# Designing a minibinder against MbtB

The target is phenyloxazoline synthase MbtB from Corynebacterium, possibly a single domain of it.

Target sequence: MSEQDDRTVGTVGTTGDAGGAVPAGAGTPGAGPAELDAVMDRLTAKVAGLMNIGVSEIDPEEELMDQGLDSVRLVEVVSFLREQGYRADFADLAEDSSLSAWRELLEDLGEDLGD

Starting binder sequence: SSPYDRVIAKAERLVDFNKRAIAANGGRPVPGKLSRKGIIALELLAAYASALKNGDLYMAEIYRDNFLQLAARLPERERREVERVYREIERIVN

Computed backbone of the complex, before any changes:
């Protein structure tokens, strides 16, 4: 079991504190980057809960399977994303299970269908 | 013990074997062995068999459907390999 890089990449955690209330939640722009940021914050919290760790312990550039996420839990992630309005397939999430890759996937699904 | 125990253990051993092979190869899949997607397919099969063992038919259906979806995207050699485990489970079900 190799030691994983513990560095947090700032691309996912761009806003300030983990777990802080976001005061501008009301009136978010439609399909803009702020809405995607909010979805990603909720997704990150969901994944952290599935892994029983804090959101700050997740490296967004490393595959979640290498950080302790049970791969079968991806079925719950698919359900969660569907509730958020994103039609991601299990196989798409499994292709690269990093949060940074999932952000790109959601970005593509939200703007235009890539496939 | 349950008839599913053997196939669950087999799937878990294949997962561990292929994960170690990737780790030993600098994080890259080893030719002739399973990719990370192939490994995830086996993990879904272990979950499928475990759900069947526990009588959780709702989750069993979800794991099976996601396995089939993922397996369809695997290279043919890997798909055939993981499907052998799938057929072992299906022989118990049917």

All structures and binding effects here are computed rather than measured, and could be mistaken.

## 1. E43D/N66W

The binder's Glu43, on helix 2, hydrogen-bonds to target Ser71, while its Asn66, on helix 3, rests against target Phe90. What happens when E43D/N66W shortens the first and enlarges the second?

The pair is predicted to be deleterious, and no reliable binding pose emerges. Aspartate may fall short of the serine, or tryptophan may crowd the interface.

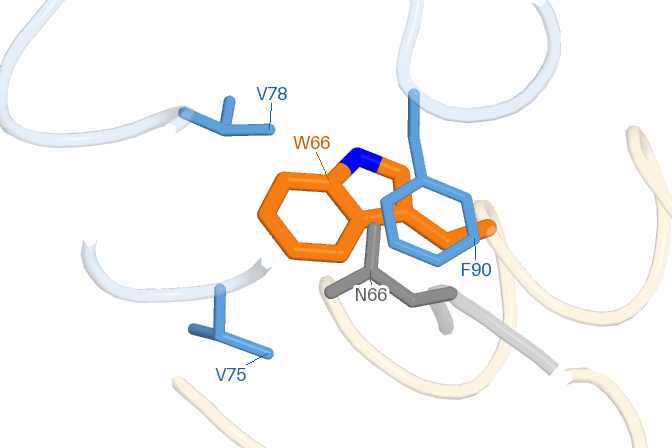
N66W near target Val75, Val78 and Phe90, with the old side chain gray, the new one orange and target residues blue. The close-ups each come from a single predicted structure, whose polar contacts are dashed; only those that persist from model to model count as bonds in the text.

## 2. E43M

Can binder Glu43 trade its hydrogen bond to target Ser71 for a flexible, nonpolar side chain through E43M?

This design underperforms in silico and cannot be placed with confidence. The starting interface may depend on that polar anchor.

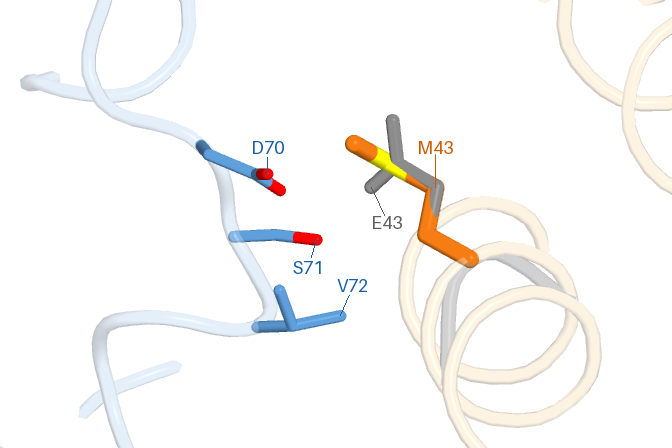
E43M laid onto the earlier pose, beside target Asp70, Ser71 and Val72.

## 3. S2N/E43M

Binder Ser2 lies in a loop with no steady target contact. What if S2N/E43M changes it along with Glu43, the partner of target Ser71?

The combination is predicted to diminish binding, and the pose is again uncertain. The loop mutation appears unable to compensate for losing the glutamate.

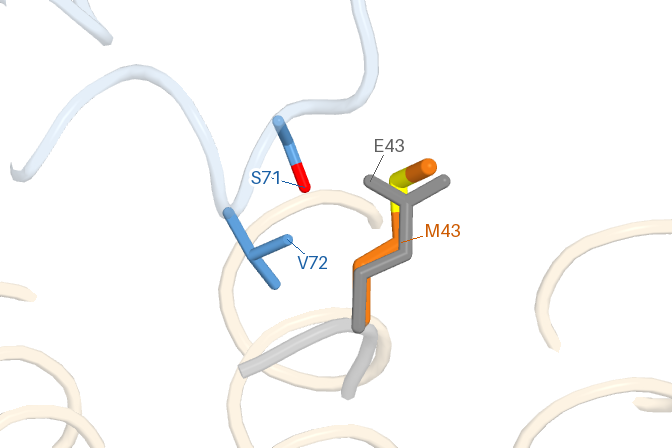
E43M beside target Ser71 and Val72.

## 4. R36Y

Arg36, on binder helix 2, forms a salt bridge with target Asp66. How does an aromatic ring fare there, in R36Y?

It is predicted to be severely damaging, so the starting design remains the current lead. No dependable pose is found, plausibly because tyrosine offers the aspartate no positive charge.

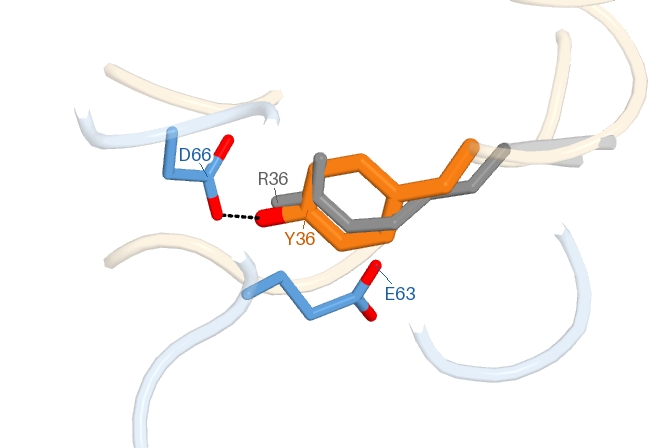
R36Y near target Glu63 and Asp66.

## 5. I40W

Ile40, one turn along binder helix 2, touches target Ser71 and Phe90. What does the much bulkier side chain of I40W do?

It is predicted to boost binding greatly, and this design becomes the current lead. Trp40 lies against target Met65, Leu69, Asp70, Ser71, Leu74 and Ala94. It hydrogen-bonds to the backbone of target Leu69, and its own backbone bonds to target Ser71. The indole probably fills a largely nonpolar hollow while satisfying its ring NH. That seems to outweigh losses elsewhere, including the salt bridge from binder Lys37 to target Glu95.

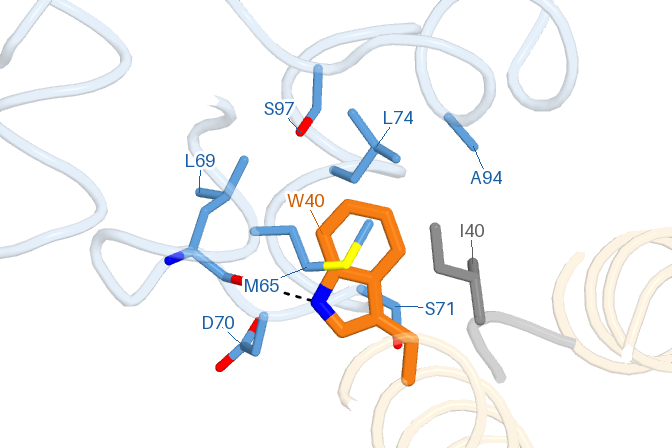
I40W among target Met65, Leu69, Asp70, Ser71, Leu74, Ala94 and Ser97.

## 6. N66L

Binder Asn66 is a polar residue facing target Phe90. What follows when N66L makes it hydrophobic?

The design underperforms the current lead by a wide margin in silico. Leu66 keeps the phenylalanine contact and adds target Val75, so the contacts alone do not explain the result. Its branched, nonpolar end may fit awkwardly here.

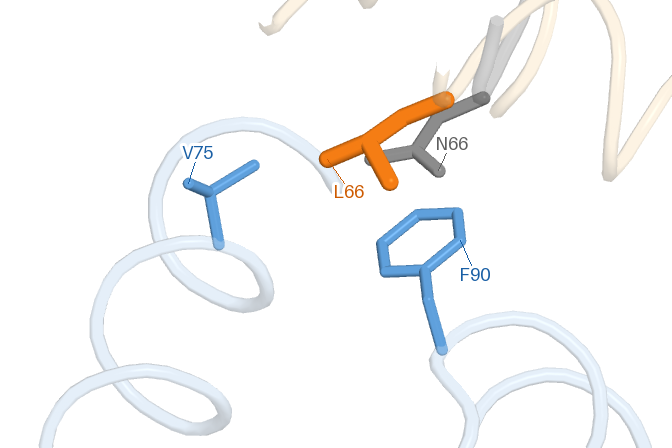
N66L facing target Val75 and Phe90.

## 7. R36A/W40V

Binder Arg36 now touches target Met65 as well as pairing with Asp66, and binder Trp40 occupies the patch around target Leu69 and Leu74. What comes of shrinking both with R36A/W40V?

The change is predicted to be strongly deleterious, with no trustworthy pose. Losing the charge and losing the broad ring could each contribute.

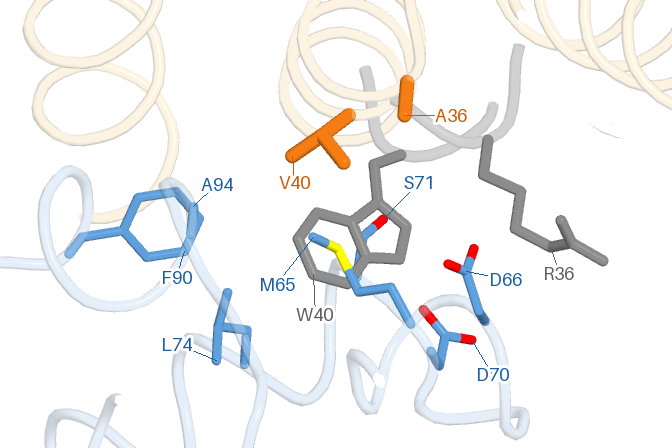
R36A/W40V with target residues including Met65, Asp66, Leu74 and Phe90.

## 8. W40E/E43L

Binder Trp40 covers that same patch, while binder Glu43 bonds to target Ser71 near the like charge of Asp70. Suppose W40E/E43L swaps the nonpolar and acidic positions: how does the design respond?

Predicted binding diminishes sharply, and the binder's placement is unresolved. A likely cause is the cost of putting a carboxylate among nonpolar side chains, though the mutations are not separated.

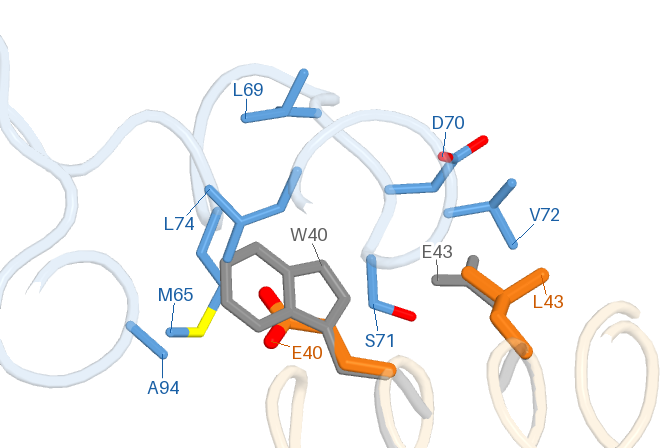
W40E/E43L laid onto the earlier pose, near target Met65, Leu69, Asp70, Ser71 and Leu74.

## 9. N66S/I89V

Binder Asn66 meets target Phe90, whereas Ile89, on binder helix 4, has no lasting target contact. What does trimming both with N66S/I89V bring?

The pair is predicted to be beneficial, and both mutations join I40W in the current lead. Ser66 still touches target Phe90, and Val89 makes no steady contact. A preference for a small polar residue at position 66 would fit the leucine and tryptophan results, but Val89 could also act through the binder's own packing.

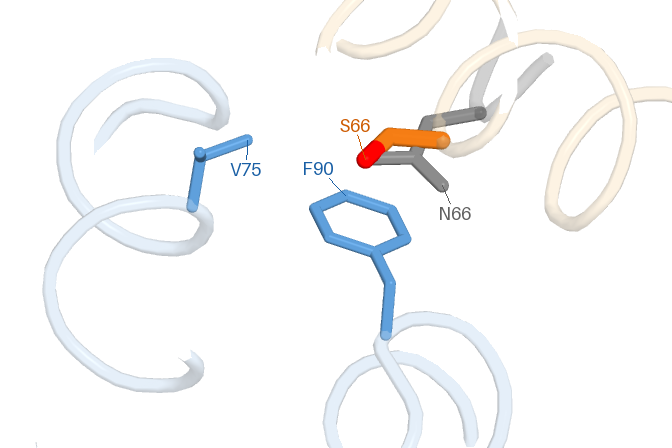
N66S beside target Val75 and Phe90.

## 10. K19Q

Lys19, on binder helix 1, has no regular partner on the target. Does removing its charge with K19Q matter?

The mutation is predicted to be highly damaging. Gln19 has no partner either, yet the interface shifts: binder Arg36 and Lys37 leave target Met65, while binder Met59 reaches target Ser79 and binder Ile62 meets target Val75 and Val78. Direct contacts give no explanation, although longer-range attraction to this acidic target may be involved.

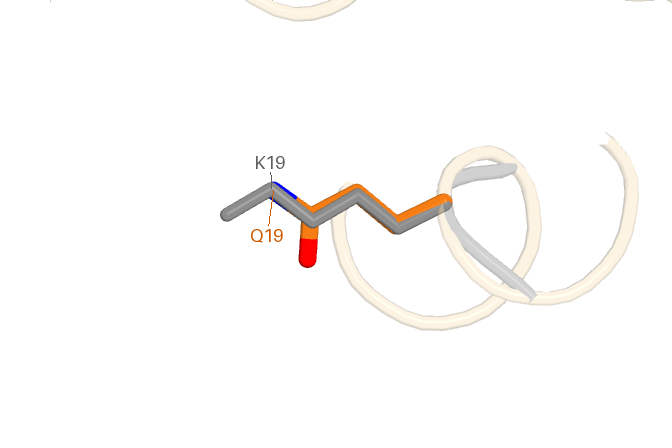
K19Q with the old binder laid onto the new pose and no target residue near enough to draw.

## 11. R36M/E43M

Binder Arg36 engages target Met65 and Asp66, and binder Glu43 bonds to the side chain and backbone of target Ser71. How do two methionines compare, in R36M/E43M?

They underperform in silico. Met36 retains target Met65 without the salt bridge, and Met43 leans on target Asp70 without the hydrogen bonds. This design alone cannot tell us which loss matters.

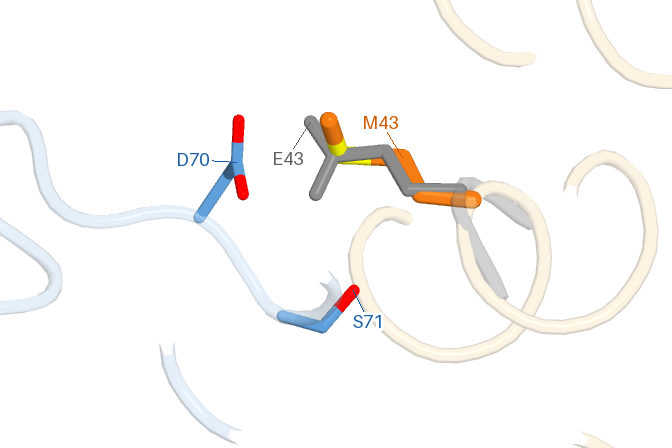
E43M next to target Asp70 and Ser71.

## 12. R36I/W40N

What if R36I/W40N replaces both the binder arginine that pairs with target Asp66 and the tryptophan that spans target Met65, Leu69 and Leu74?

The result is predicted to be markedly deleterious. Ile36 holds no steady contact, and Asn40 reaches only target Ser71, which it hydrogen-bonds. That bond seems a poor substitute for a salt bridge and a broad buried surface.

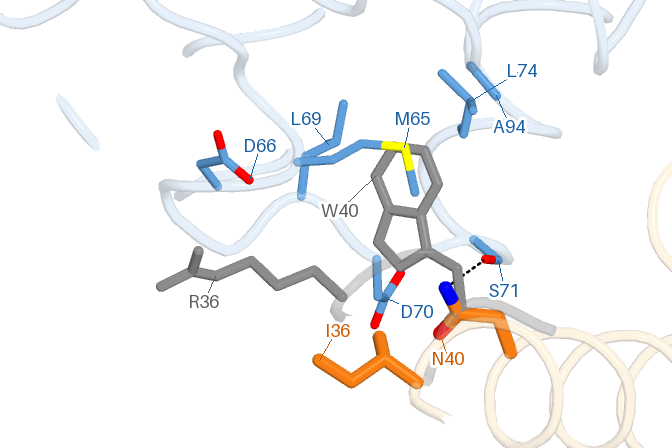
R36I/W40N with target residues including Met65, Asp66, Leu69, Ser71 and Leu74.

## 13. E43M

In the current lead, binder Glu43 still hydrogen-bonds to target Ser71. What does E43M do by itself in this background?

It is predicted to be advantageous and is carried forward. Met43 settles against target Met65 and Asp70, and binder Lys19 now reaches Met65 too. The same mutation underperforms in design 2, so context matters. With Trp40 presumably anchoring the helix, the binder may be free to exchange hydrogen bonds for packing and shed a negative charge near target Asp70. The comparison also points to R36M as the liability in design 11.

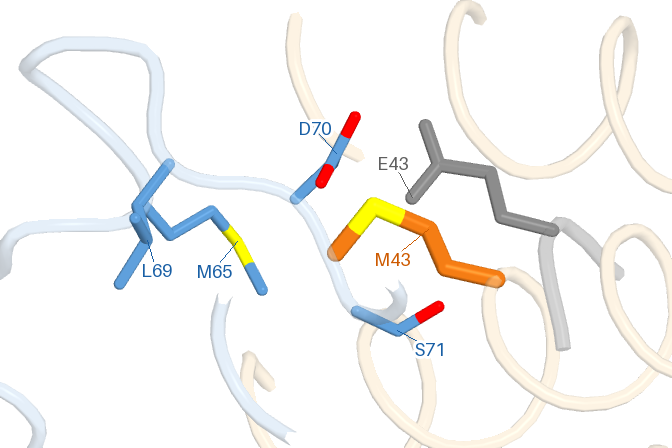
E43M among target Met65, Leu69, Asp70 and Ser71.

## 14. R36K/R73W

Binder Arg36 touches target Glu63 and Met65 and pairs with Asp66. Arg73, on binder helix 3, forms salt bridges with target Asp89 and Asp92 and touches Ala91. Where does R36K/R73W take the design?

It is predicted to diminish binding substantially. Lys36 preserves the bridge to target Asp66, but Trp73 only grazes target Ala91. The lost charge pairs at position 73 are the likelier cause, though that mutation is not tested alone.

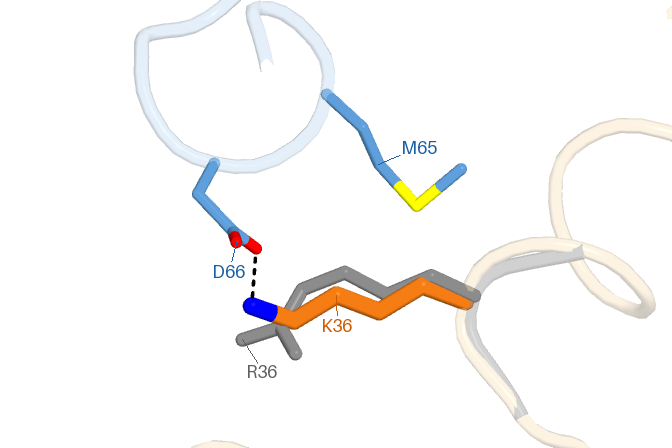
R36K near target Met65 and Asp66, with the old binder laid onto the new pose.

## 15. Y63W

Tyr63, on binder helix 3, lies over target Val72 and Val75. How is the larger ring of Y63W received?

It underperforms heavily in silico. Trp63 touches the same valines, but binder Met43 loses target Met65, and binder Leu44 loses its backbone hydrogen bond to target Ser71. The extra bulk may nudge helix 2 out of position.

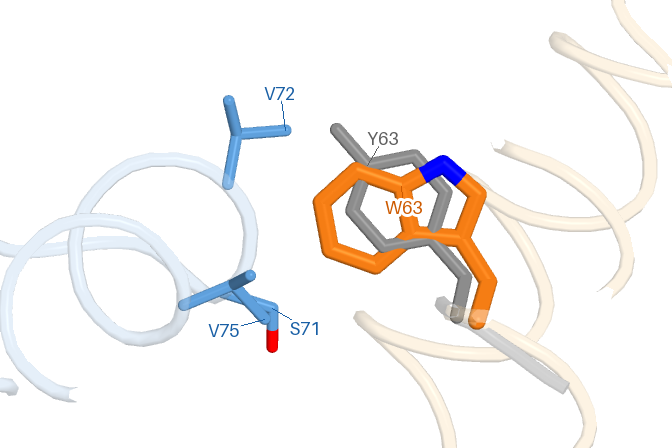
Y63W beside target Ser71, Val72 and Val75.

## 16. K37R

Lys37, on binder helix 2, currently rests against target Glu95 in a salt bridge. Does the kind of positive group make a difference in K37R?

The swap is predicted to be roughly neutral, and the current lead keeps its lysine. Arg37 makes the same contacts, suggesting that either long, basic side chain serves.

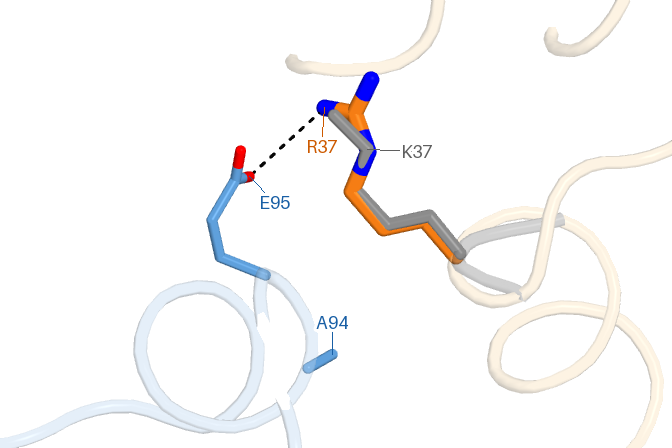
K37R near target Ala94 and Glu95.

## 17. I39W/L44W

On binder helix 2, Ile39 touches target Met65, while Leu44 meets target Ser71 and Phe90. What do two more tryptophans do, in I39W/L44W?

They are predicted to be very damaging, and no convincing pose results. One or both rings may be too large for the space around binder Trp40.

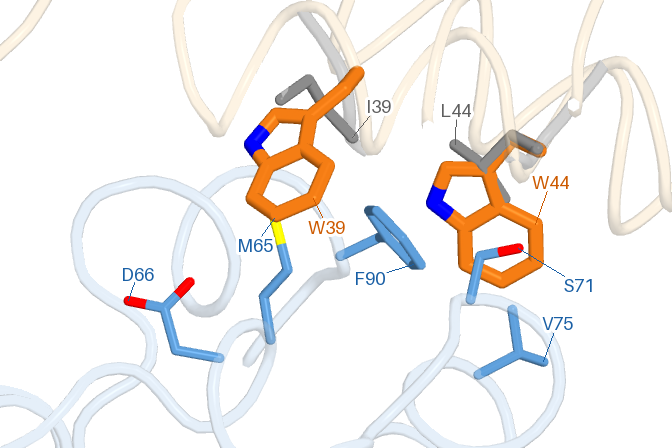
I39W/L44W laid onto the earlier pose, near target Met65, Asp66, Ser71, Val75 and Phe90.

## 18. L44I/R73N

Binder Leu44 sits against target Ser71 and Phe90, and binder Arg73 pairs with target Asp89 and Asp92. What is the effect of L44I/R73N?

The pair is predicted to be strongly deleterious. Ile44 keeps both neighbours but lacks the backbone hydrogen bond to target Ser71, Asn73 has no stable contact, and binder Tyr63 loses target Val72. As in design 14, the missing salt bridges are a plausible cause, although isoleucine's different branching may contribute.

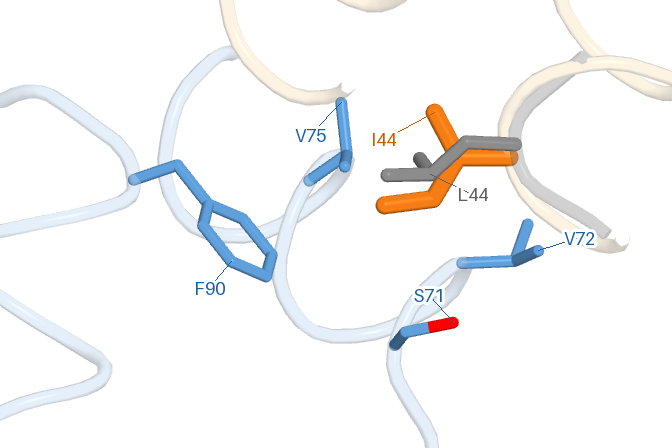
L44I near target Ser71, Val72, Val75 and Phe90, with the old binder laid onto the new pose.

## What the predictions favor

The best overall is design 13, which carries I40W/E43M/N66S/I89V. It far outperforms the start in silico, with a confidently modelled interface.

Final binder sequence: SSPYDRVIAKAERLVDFNKRAIAANGGRPVPGKLSRKGIWALMLLAAYASALKNGDLYMAEIYRDSFLQLAARLPERERREVERVYREVERIVN

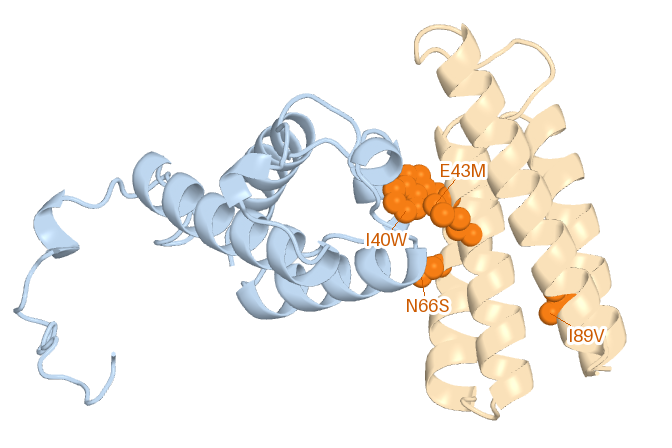
The final complex, with the target pale blue, the binder pale orange and side chains that differ from the start as orange spheres.

Above all, the predictions favor tryptophan at binder position 40, against the target patch of Met65, Leu69, Leu74 and Ala94. Methionine at binder position 43 is favored in the background that carries this anchor. Around them, the binder's Ile39, Leu44, Tyr63 and Leu70 supply packing, and a small polar residue at position 66 appears to suit the space beside target Phe90.

The target's acidic residues appear to call for positive partners: binder Arg36 for target Asp66, binder Arg73 for target Asp89 and Asp92, and lysine or arginine at binder position 37 for target Glu95. Binder Lys19 is also worth keeping. The predictions disfavor designs that remove the charge at binder positions 19, 36 or 73, put a small or polar residue at 40, place leucine at 66, or add tryptophan at 63 or at 39 and 44 together.